# Mutating a minibinder against PTS sugar transporter subunit IIB

The target is PTS sugar transporter subunit IIB from Bacillota.

Target sequence: MKRITLMCAGGMSSSLLETKVRAAIEKMGVECTVKAVGYSVMDRYFDKTDVFLLAPQVRYQLKRLEEVCNEKGIPIAAMNPIDYGRMNGEAILKQALSILNINENII

Starting binder sequence: MSERKREALEELRGMIRSNREDFNILFGVIEDSIDKALSSKISFEEVMEEVRLFIMFYLDFLQMLKDFIKRN

Modelled complex:
Amino acid sequence: MKRITLMCAGGMSSSLLETKVRAAIEKMGVECTVKAVGYSVMDRYFDKTDVFLLAPQVRYQLKRLEEVCNEKGIPIAAMNPIDYGRMNGEAILKQALSILNINENII
Amino acid sequence: MSERKREALEELRGMIRSNREDFNILFGVIEDSIDKALSSKISFEEVMEEVRLFIMFYLDFLQMLKDFIKRN
């Protein structure tokens, strides 16, 4: 069971995005969980996360956060702004699966 | 200028630059959708939903700026 943590700028879009990604997890039948949280509480999620995806608004912090995540062996990337802007949960899930090297056809 | 304020300005620059890039991309997405709707390839309502989602993106960014000012 792989754990996906979405690091969001604020609360308005985070619950919608989490819902869209969770629906994609169910549709594709992958063994993943998803949680969307504010990037300011990221420290609480290092031991609960297999991959971090950053919302585009906080992408300017990616290099700094990569340093912390690399020390802990946790991959991190920024979401594609088009996929985020459209709330495309399936595309965001596929990005996370690609980073985790998970075969999407195990459904 | 203090070291703290210099660091804050560099953070603000990074925030503005990366979000300007993403706003430009999202404006392009909306304009492409307008063209598709005018060609009857997608509905008027689909364009309005993209605008609504853009508004959410924008409001989350405004909150980040408000928080930045509050802590500086």

All structures here are computed, so every effect on binding is a prediction rather than a measurement.

## 1. What does histidine do at position 57?

The starting binder is our first reference, and we mutate F to H at position 57, on its second helix. F57 rests against the target's P56, Q57 and Y84, and its backbone hydrogen-bonds to Q57.

Result: Predicted affinity holds steady, so the reference stays. H57 keeps the Q57 bond, touches Y84, G85 and M87, and hydrogen-bonds to the backbone of Y84 and G85. These polar contacts may offset the lost hydrophobic packing.

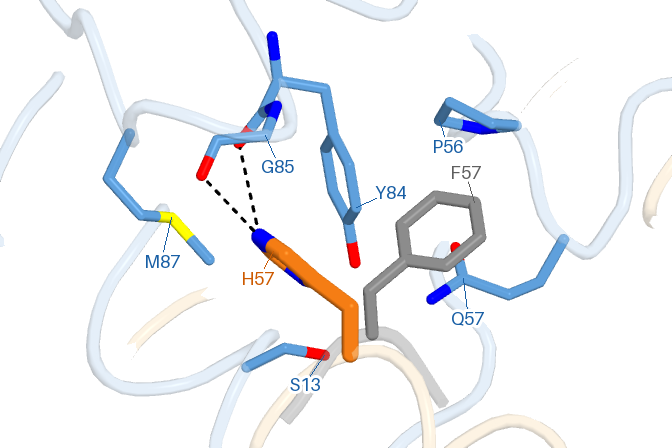
F to H at position 57 near target Q57, Y84 and G85, with the old side chain gray, the new one orange and target residues blue. Each close-up shows one of several predicted models, with close polar atoms joined by dashes; some don't hold up in repeat predictions, and the text doesn't count them.

## 2. How does a ring fare at position 59?

This variant changes L to F at position 59, on the second helix. L59 has no consistent contact with the target.

Result: The mutation is predicted to be harmless but no help, and is not kept. F59 reaches the target's M12, a contact probably too peripheral to matter.

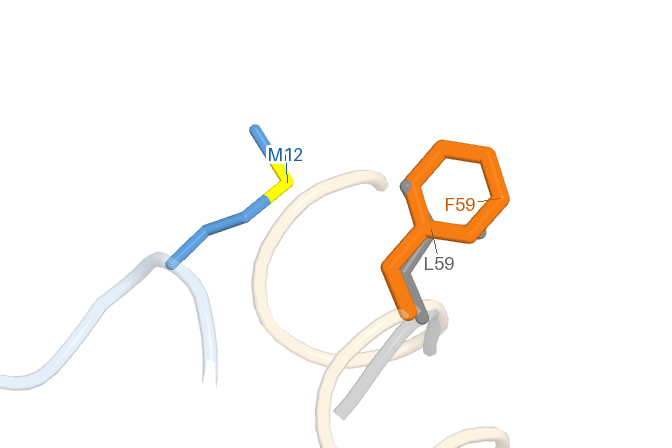
L to F at position 59, with target M12.

## 3. What happens with threonine at position 19?

On the first helix, we change N to T at position 19. N19 lies against the target's Q57 and hydrogen-bonds to its backbone.

Result: Predicted affinity falls, and we keep N19. T19 loses steady touch with the target, and the backbone bond from binder F57 to target Q57 also disappears. The asparagine's amide likely helps hold Q57 in place.

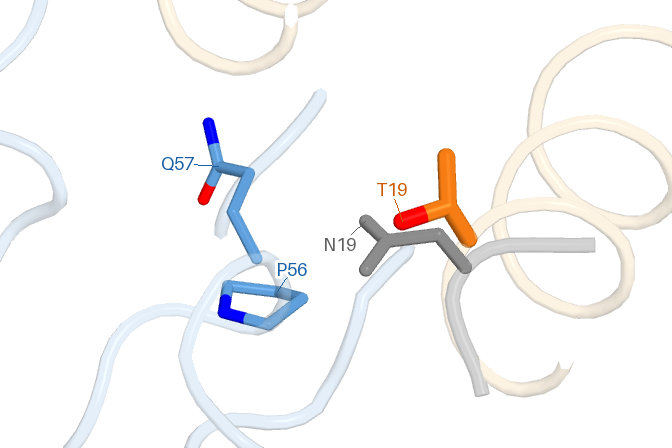
N to T at position 19, with target P56 and Q57.

## 4. How does methionine compare at position 53?

The mutation is L to M at position 53, on the second helix. L53 sits against the target's R86 and M87.

Result: The variant underperforms in silico and is dropped. M53 keeps M87 but trades R86 for G85, while binder S18 and D60 gain hydrogen bonds. The contacts don't clearly explain the loss, though a more flexible side chain may cost more to pin down.

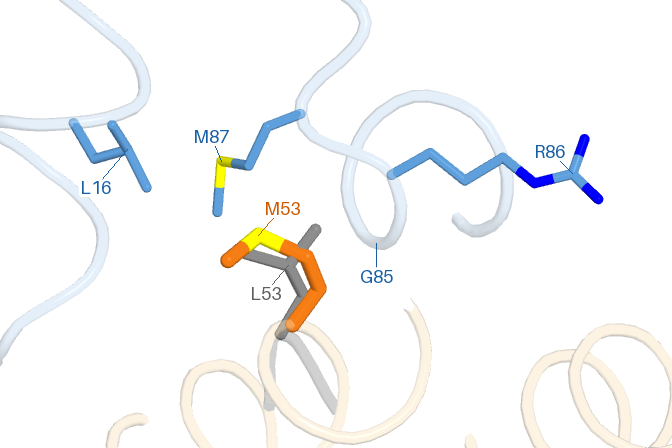
L to M at position 53, with target G85, R86 and M87.

## 5. What does tyrosine do at position 29?

Here we change V to Y at position 29, on the first helix. V29 makes a hydrophobic contact with the target's I82.

Result: Predicted binding is about as strong as before, so V29 stays. Y29 retains I82 and both touches and hydrogen-bonds to R86. That bond may be worth little if water can serve the arginine equally well.

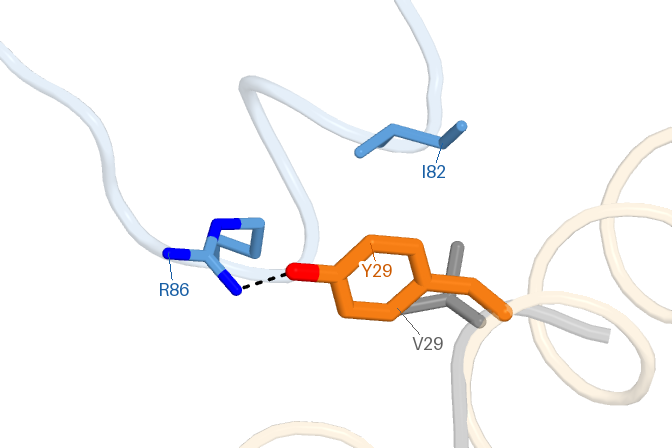
V to Y at position 29, with target I82 and R86.

## 6. How does a ring fare at position 26?

Next is L to F at position 26, on the first helix. L26 only grazes the target's P81, I82 and G85.

Result: Predicted binding is much weaker, and the reference stands. F26 presses against P81 and G85, but binder E11, N19 and D22 lose packing with Y60, Q57 and P81, respectively. The ring may act as a wedge that shifts the whole helix.

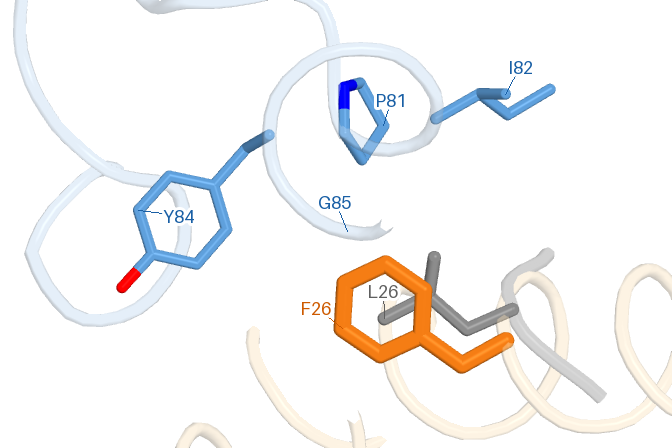
L to F at position 26, with target P81, I82 and G85.

## 7. What happens with leucine at position 19?

We change N to L at position 19, replacing the amide that bonds to the backbone of target Q57 with a nonpolar group of similar size.

Result: Predicted affinity is lower, so N19 remains. Like threonine, leucine makes no lasting target contact, and the F57 backbone bond to Q57 goes too. This suggests the site needs an amide's hydrogen bonding as well as its reach.

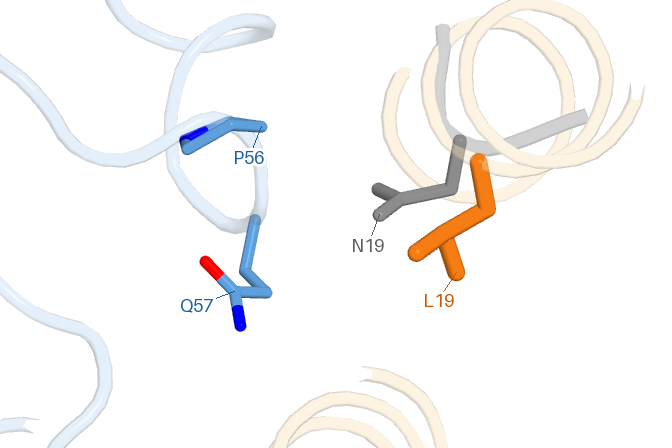
N to L at position 19, with target P56 and Q57.

## 8. What does tryptophan do at position 60?

This variant changes D to W at position 60, on the second helix. D60 touches the target's G10 and hydrogen-bonds to S13.

Result: The mutation is predicted to be very harmful and is discarded. The model cannot place the binder with confidence, so there are no contacts to interpret. Plausibly, the large indole is a poor substitute for a carboxylate at this polar site.

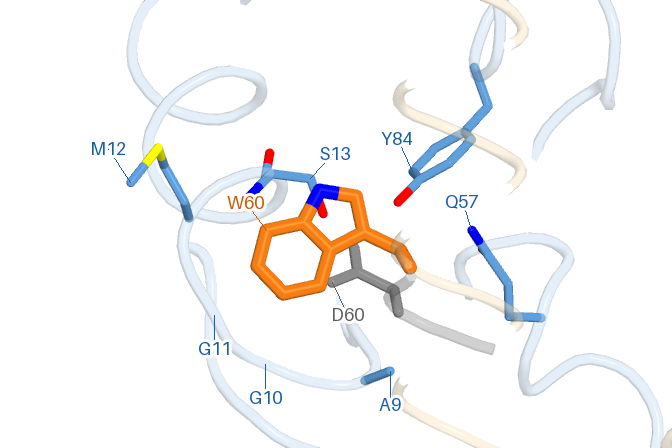
D to W at position 60, with target G10, S13 and nearby residues.

## 9. What does glutamate do at position 60?

The mutation D to E at position 60 keeps the charge and adds a methylene. D60 contacts target G10 and bonds to S13.

Result: Predicted affinity rises sharply, and this variant becomes the reference. E60 keeps those contacts and adds hydrogen bonds to the backbone of M12 and S13. These residues begin a target helix, where free backbone NH groups suit a negative charge, and the longer side chain probably brings the carboxylate within reach. Elsewhere, binder D32 gains a salt bridge to R86, and F57's ring shifts away from P56 and Q57.

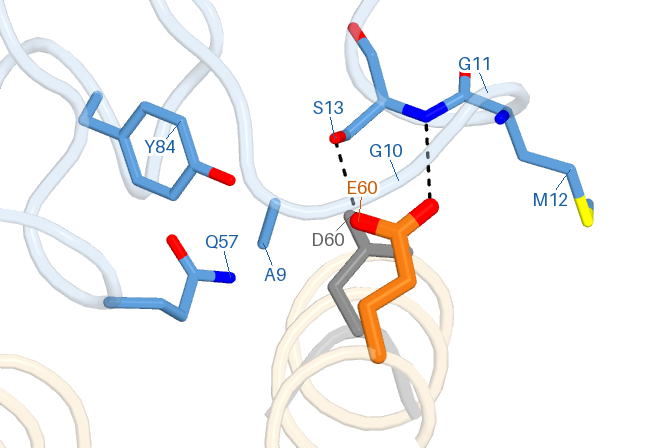
D to E at position 60, with target G10, M12 and S13.

## 10. Does length matter at position 50?

We change E to D at position 50, on the second helix. E50 forms a salt bridge with the target's R86.

Result: Predicted affinity is essentially unchanged, so E50 stays. D50 keeps the bridge, and binder V29 and S33 gain hydrogen bonds to R86. The flexible arginine can presumably meet either acid.

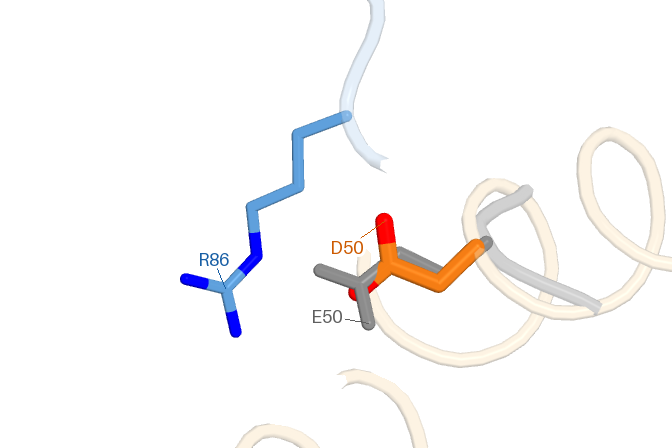
E to D at position 50, with target R86.

## 11. What does leucine do at position 60?

Now we change E to L at position 60. E60 lies against target G10 and hydrogen-bonds to M12 and S13.

Result: The variant underperforms badly in silico, and we keep E60. L60 merely brushes G10, S13, Q57 and Y84, and binder M56 loses contact with M12. A hydrocarbon cannot accept hydrogen bonds, which likely leaves the start of the target helix without a partner.

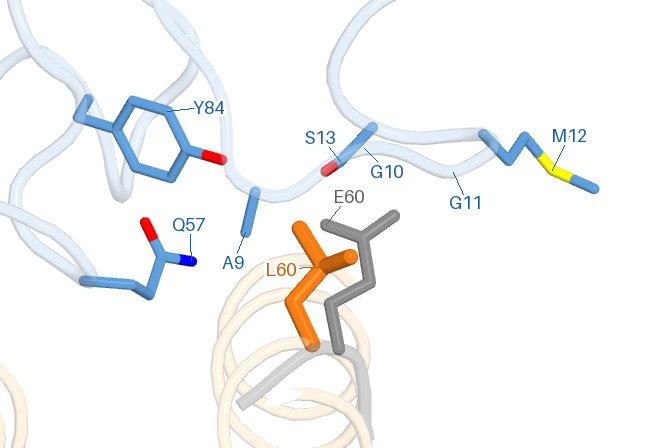
E to L at position 60, with target G10, M12 and S13.

## 12. What does a hydroxyl do at position 57?

The mutation is F to Y at position 57. In the current reference, F57 touches target S13, Y84, G85 and M87, with a backbone bond to Q57.

Result: Predicted binding is weaker, so F57 stays. Y57 keeps the backbone bond but lies against P56, Q57 and Y84, and its hydroxyl finds no target partner. Since the polar histidine was tolerated earlier, extra length may be the problem.

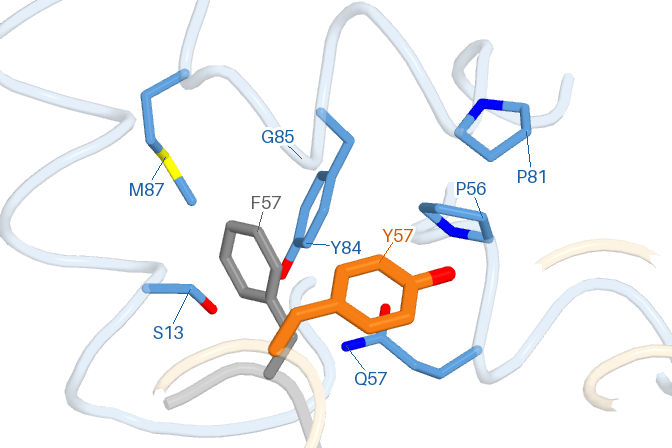
F to Y at position 57, with target P56, Q57, Y84 and M87.

## 13. How does a ring fare at position 22?

On the first helix, we change D to F at position 22. D22 touches the target's P56 and P81 and forms a salt bridge with R59.

Result: Predicted affinity is higher, making this the new reference. F22 gives up the bridge but nestles among P56, Q57, P81, Y84 and G85. Covering this largely nonpolar patch probably outweighs the lost charge pair. Binder S18 and N19 also gain hydrogen bonds, to the Y60 backbone and to Q57 respectively.

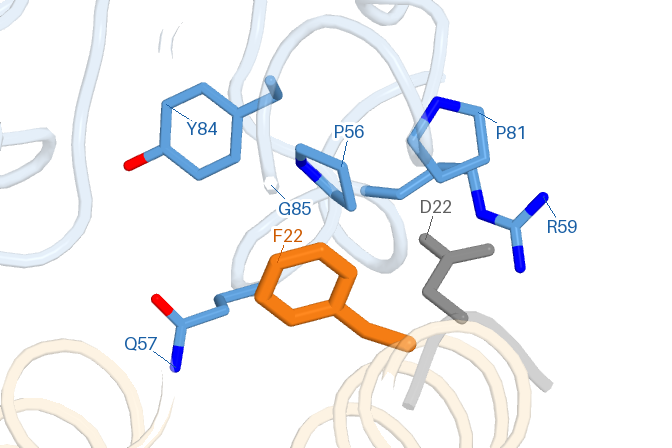
D to F at position 22, with target P56, R59, P81 and Y84.

## 14. What does a hydroxyl do at position 61?

We change F to Y at position 61, on the second helix. F61 only skims the target's Q57.

Result: The mutation is predicted to be neutral and is not carried forward. Y61 is just as loosely engaged with Q57, so the hydroxyl seems to have little to do.

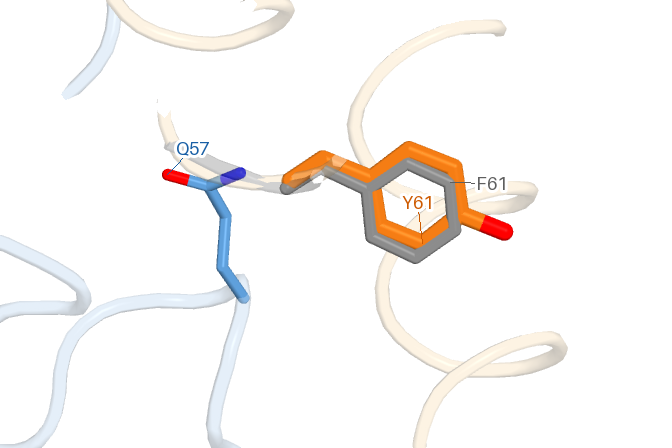
F to Y at position 61, with target Q57.

## 15. What does tyrosine do at position 60?

This variant changes E to Y at position 60, replacing the carboxylate that bonds to target M12 and S13.

Result: Predicted affinity falls, and E60 stays. The tyrosine touches G10 and G11 and hydrogen-bonds to their backbone, but the bonds to M12 and S13 are gone. A neutral hydroxyl appears to be only a partial substitute for the charge.

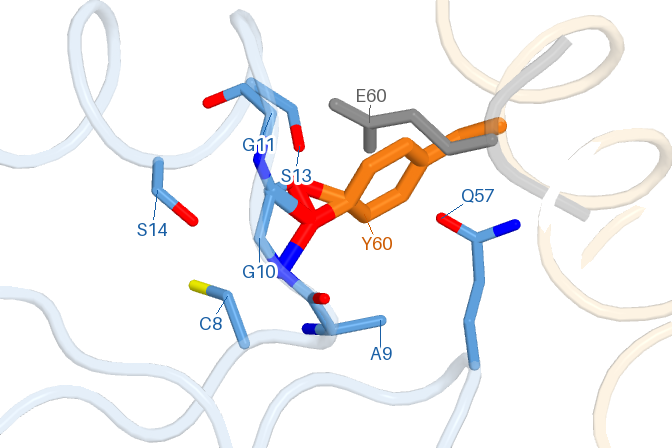
E to Y at position 60, with target G10, G11 and S13.

## 16. How does an acid fare at position 18?

The mutation is S to D at position 18, on the first helix. S18 touches the target's Y60 and hydrogen-bonds to its backbone.

Result: The variant performs on par with the reference in silico, so S18 stays. D18 contacts Q57, R59 and Y60, bonding to the backbone of the latter two. The cost of stripping water from the acid may cancel that gain.

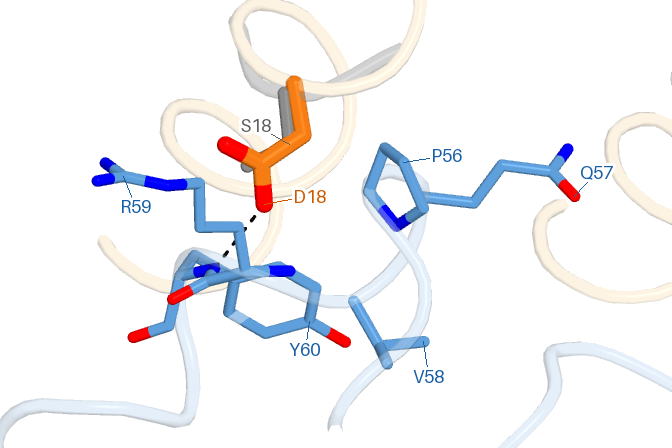
S to D at position 18, with target Q57, R59 and Y60.

## 17. How does methionine compare at position 61?

We change F to M at position 61, replacing a ring that has only glancing contact with target Q57.

Result: Predicted binding is no stronger or weaker, and we keep F61. M61 also just grazes Q57, although binder N19 loses its bond to that residue's backbone. As with tyrosine, this position seems to contribute little directly.

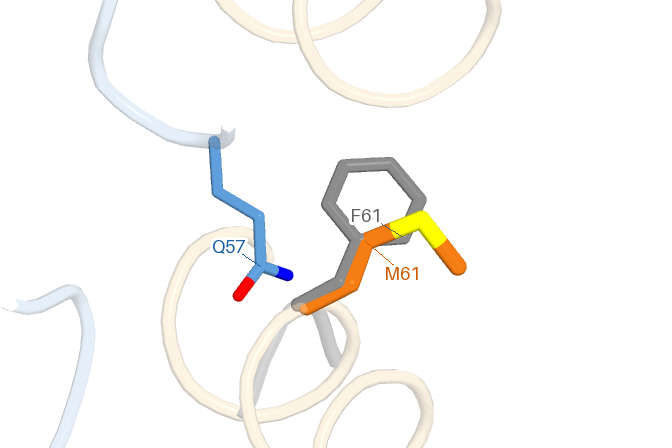
F to M at position 61, with target Q57.

## 18. How does a ring fare at position 53?

Here we change L to F at position 53. L53 rests against the target's R86 and M87.

Result: Predicted affinity stays level, and L53 remains. F53 keeps both contacts and adds L16. Unlike methionine earlier, it preserves the R86 contact, which may be why it is tolerated.

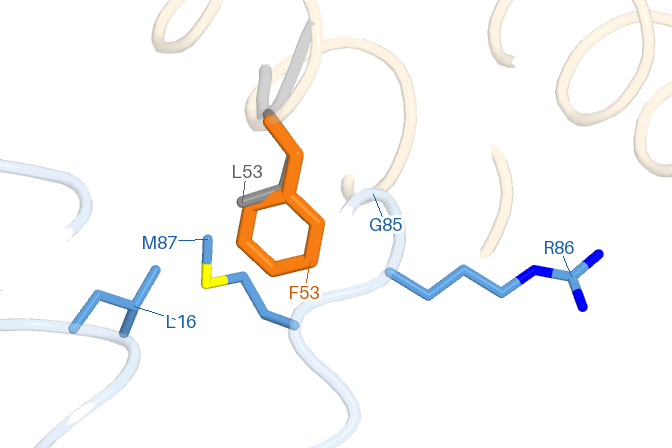
L to F at position 53, with target L16, R86 and M87.

## What does this target want from a binder?

The best design carries two mutations, D to E at position 60 and D to F at position 22. Its predicted binding is much stronger than the starting binder's, and its interface is modelled with confidence.

Final binder sequence: MSERKREALEELRGMIRSNREFFNILFGVIEDSIDKALSSKISFEEVMEEVRLFIMFYLEFLQMLKDFIKRN

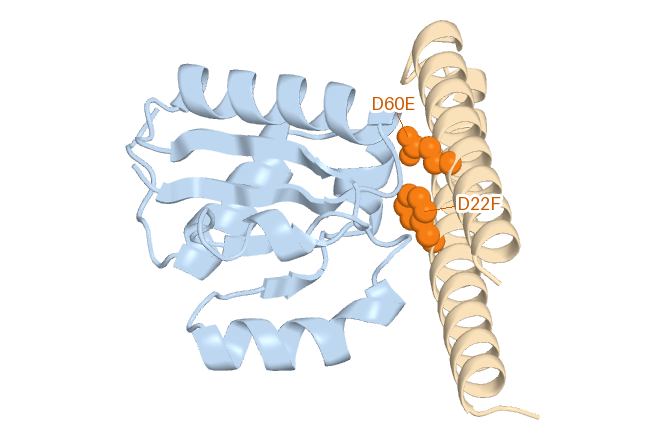
The final complex, with the target pale blue, the binder pale orange and the side chains that differ from the start as orange spheres.

The predictions favor glutamate at binder position 60, where it can reach the backbone of target M12 and S13. Aspartate, tyrosine, leucine and tryptophan all do less well. They also favor phenylalanine over aspartate at position 22, covering the patch around target P56, P81 and Y84, and asparagine at position 19, hydrogen-bonding to target Q57.

Around these anchors, binder F57 and L53 cover the target's Y84 to M87 stretch, and either acid at position 50 pairs with R86. Binder M15, I25, V29, M56 and M64 add hydrophobic contacts in the model, though only V29 was varied. The substitutions tried at positions 18, 29, 59 and 61 make little predicted difference, even when they add contacts.

Beyond position 60, the predictions argue against phenylalanine at 26, tyrosine at 57, methionine at 53, and threonine or leucine at 19.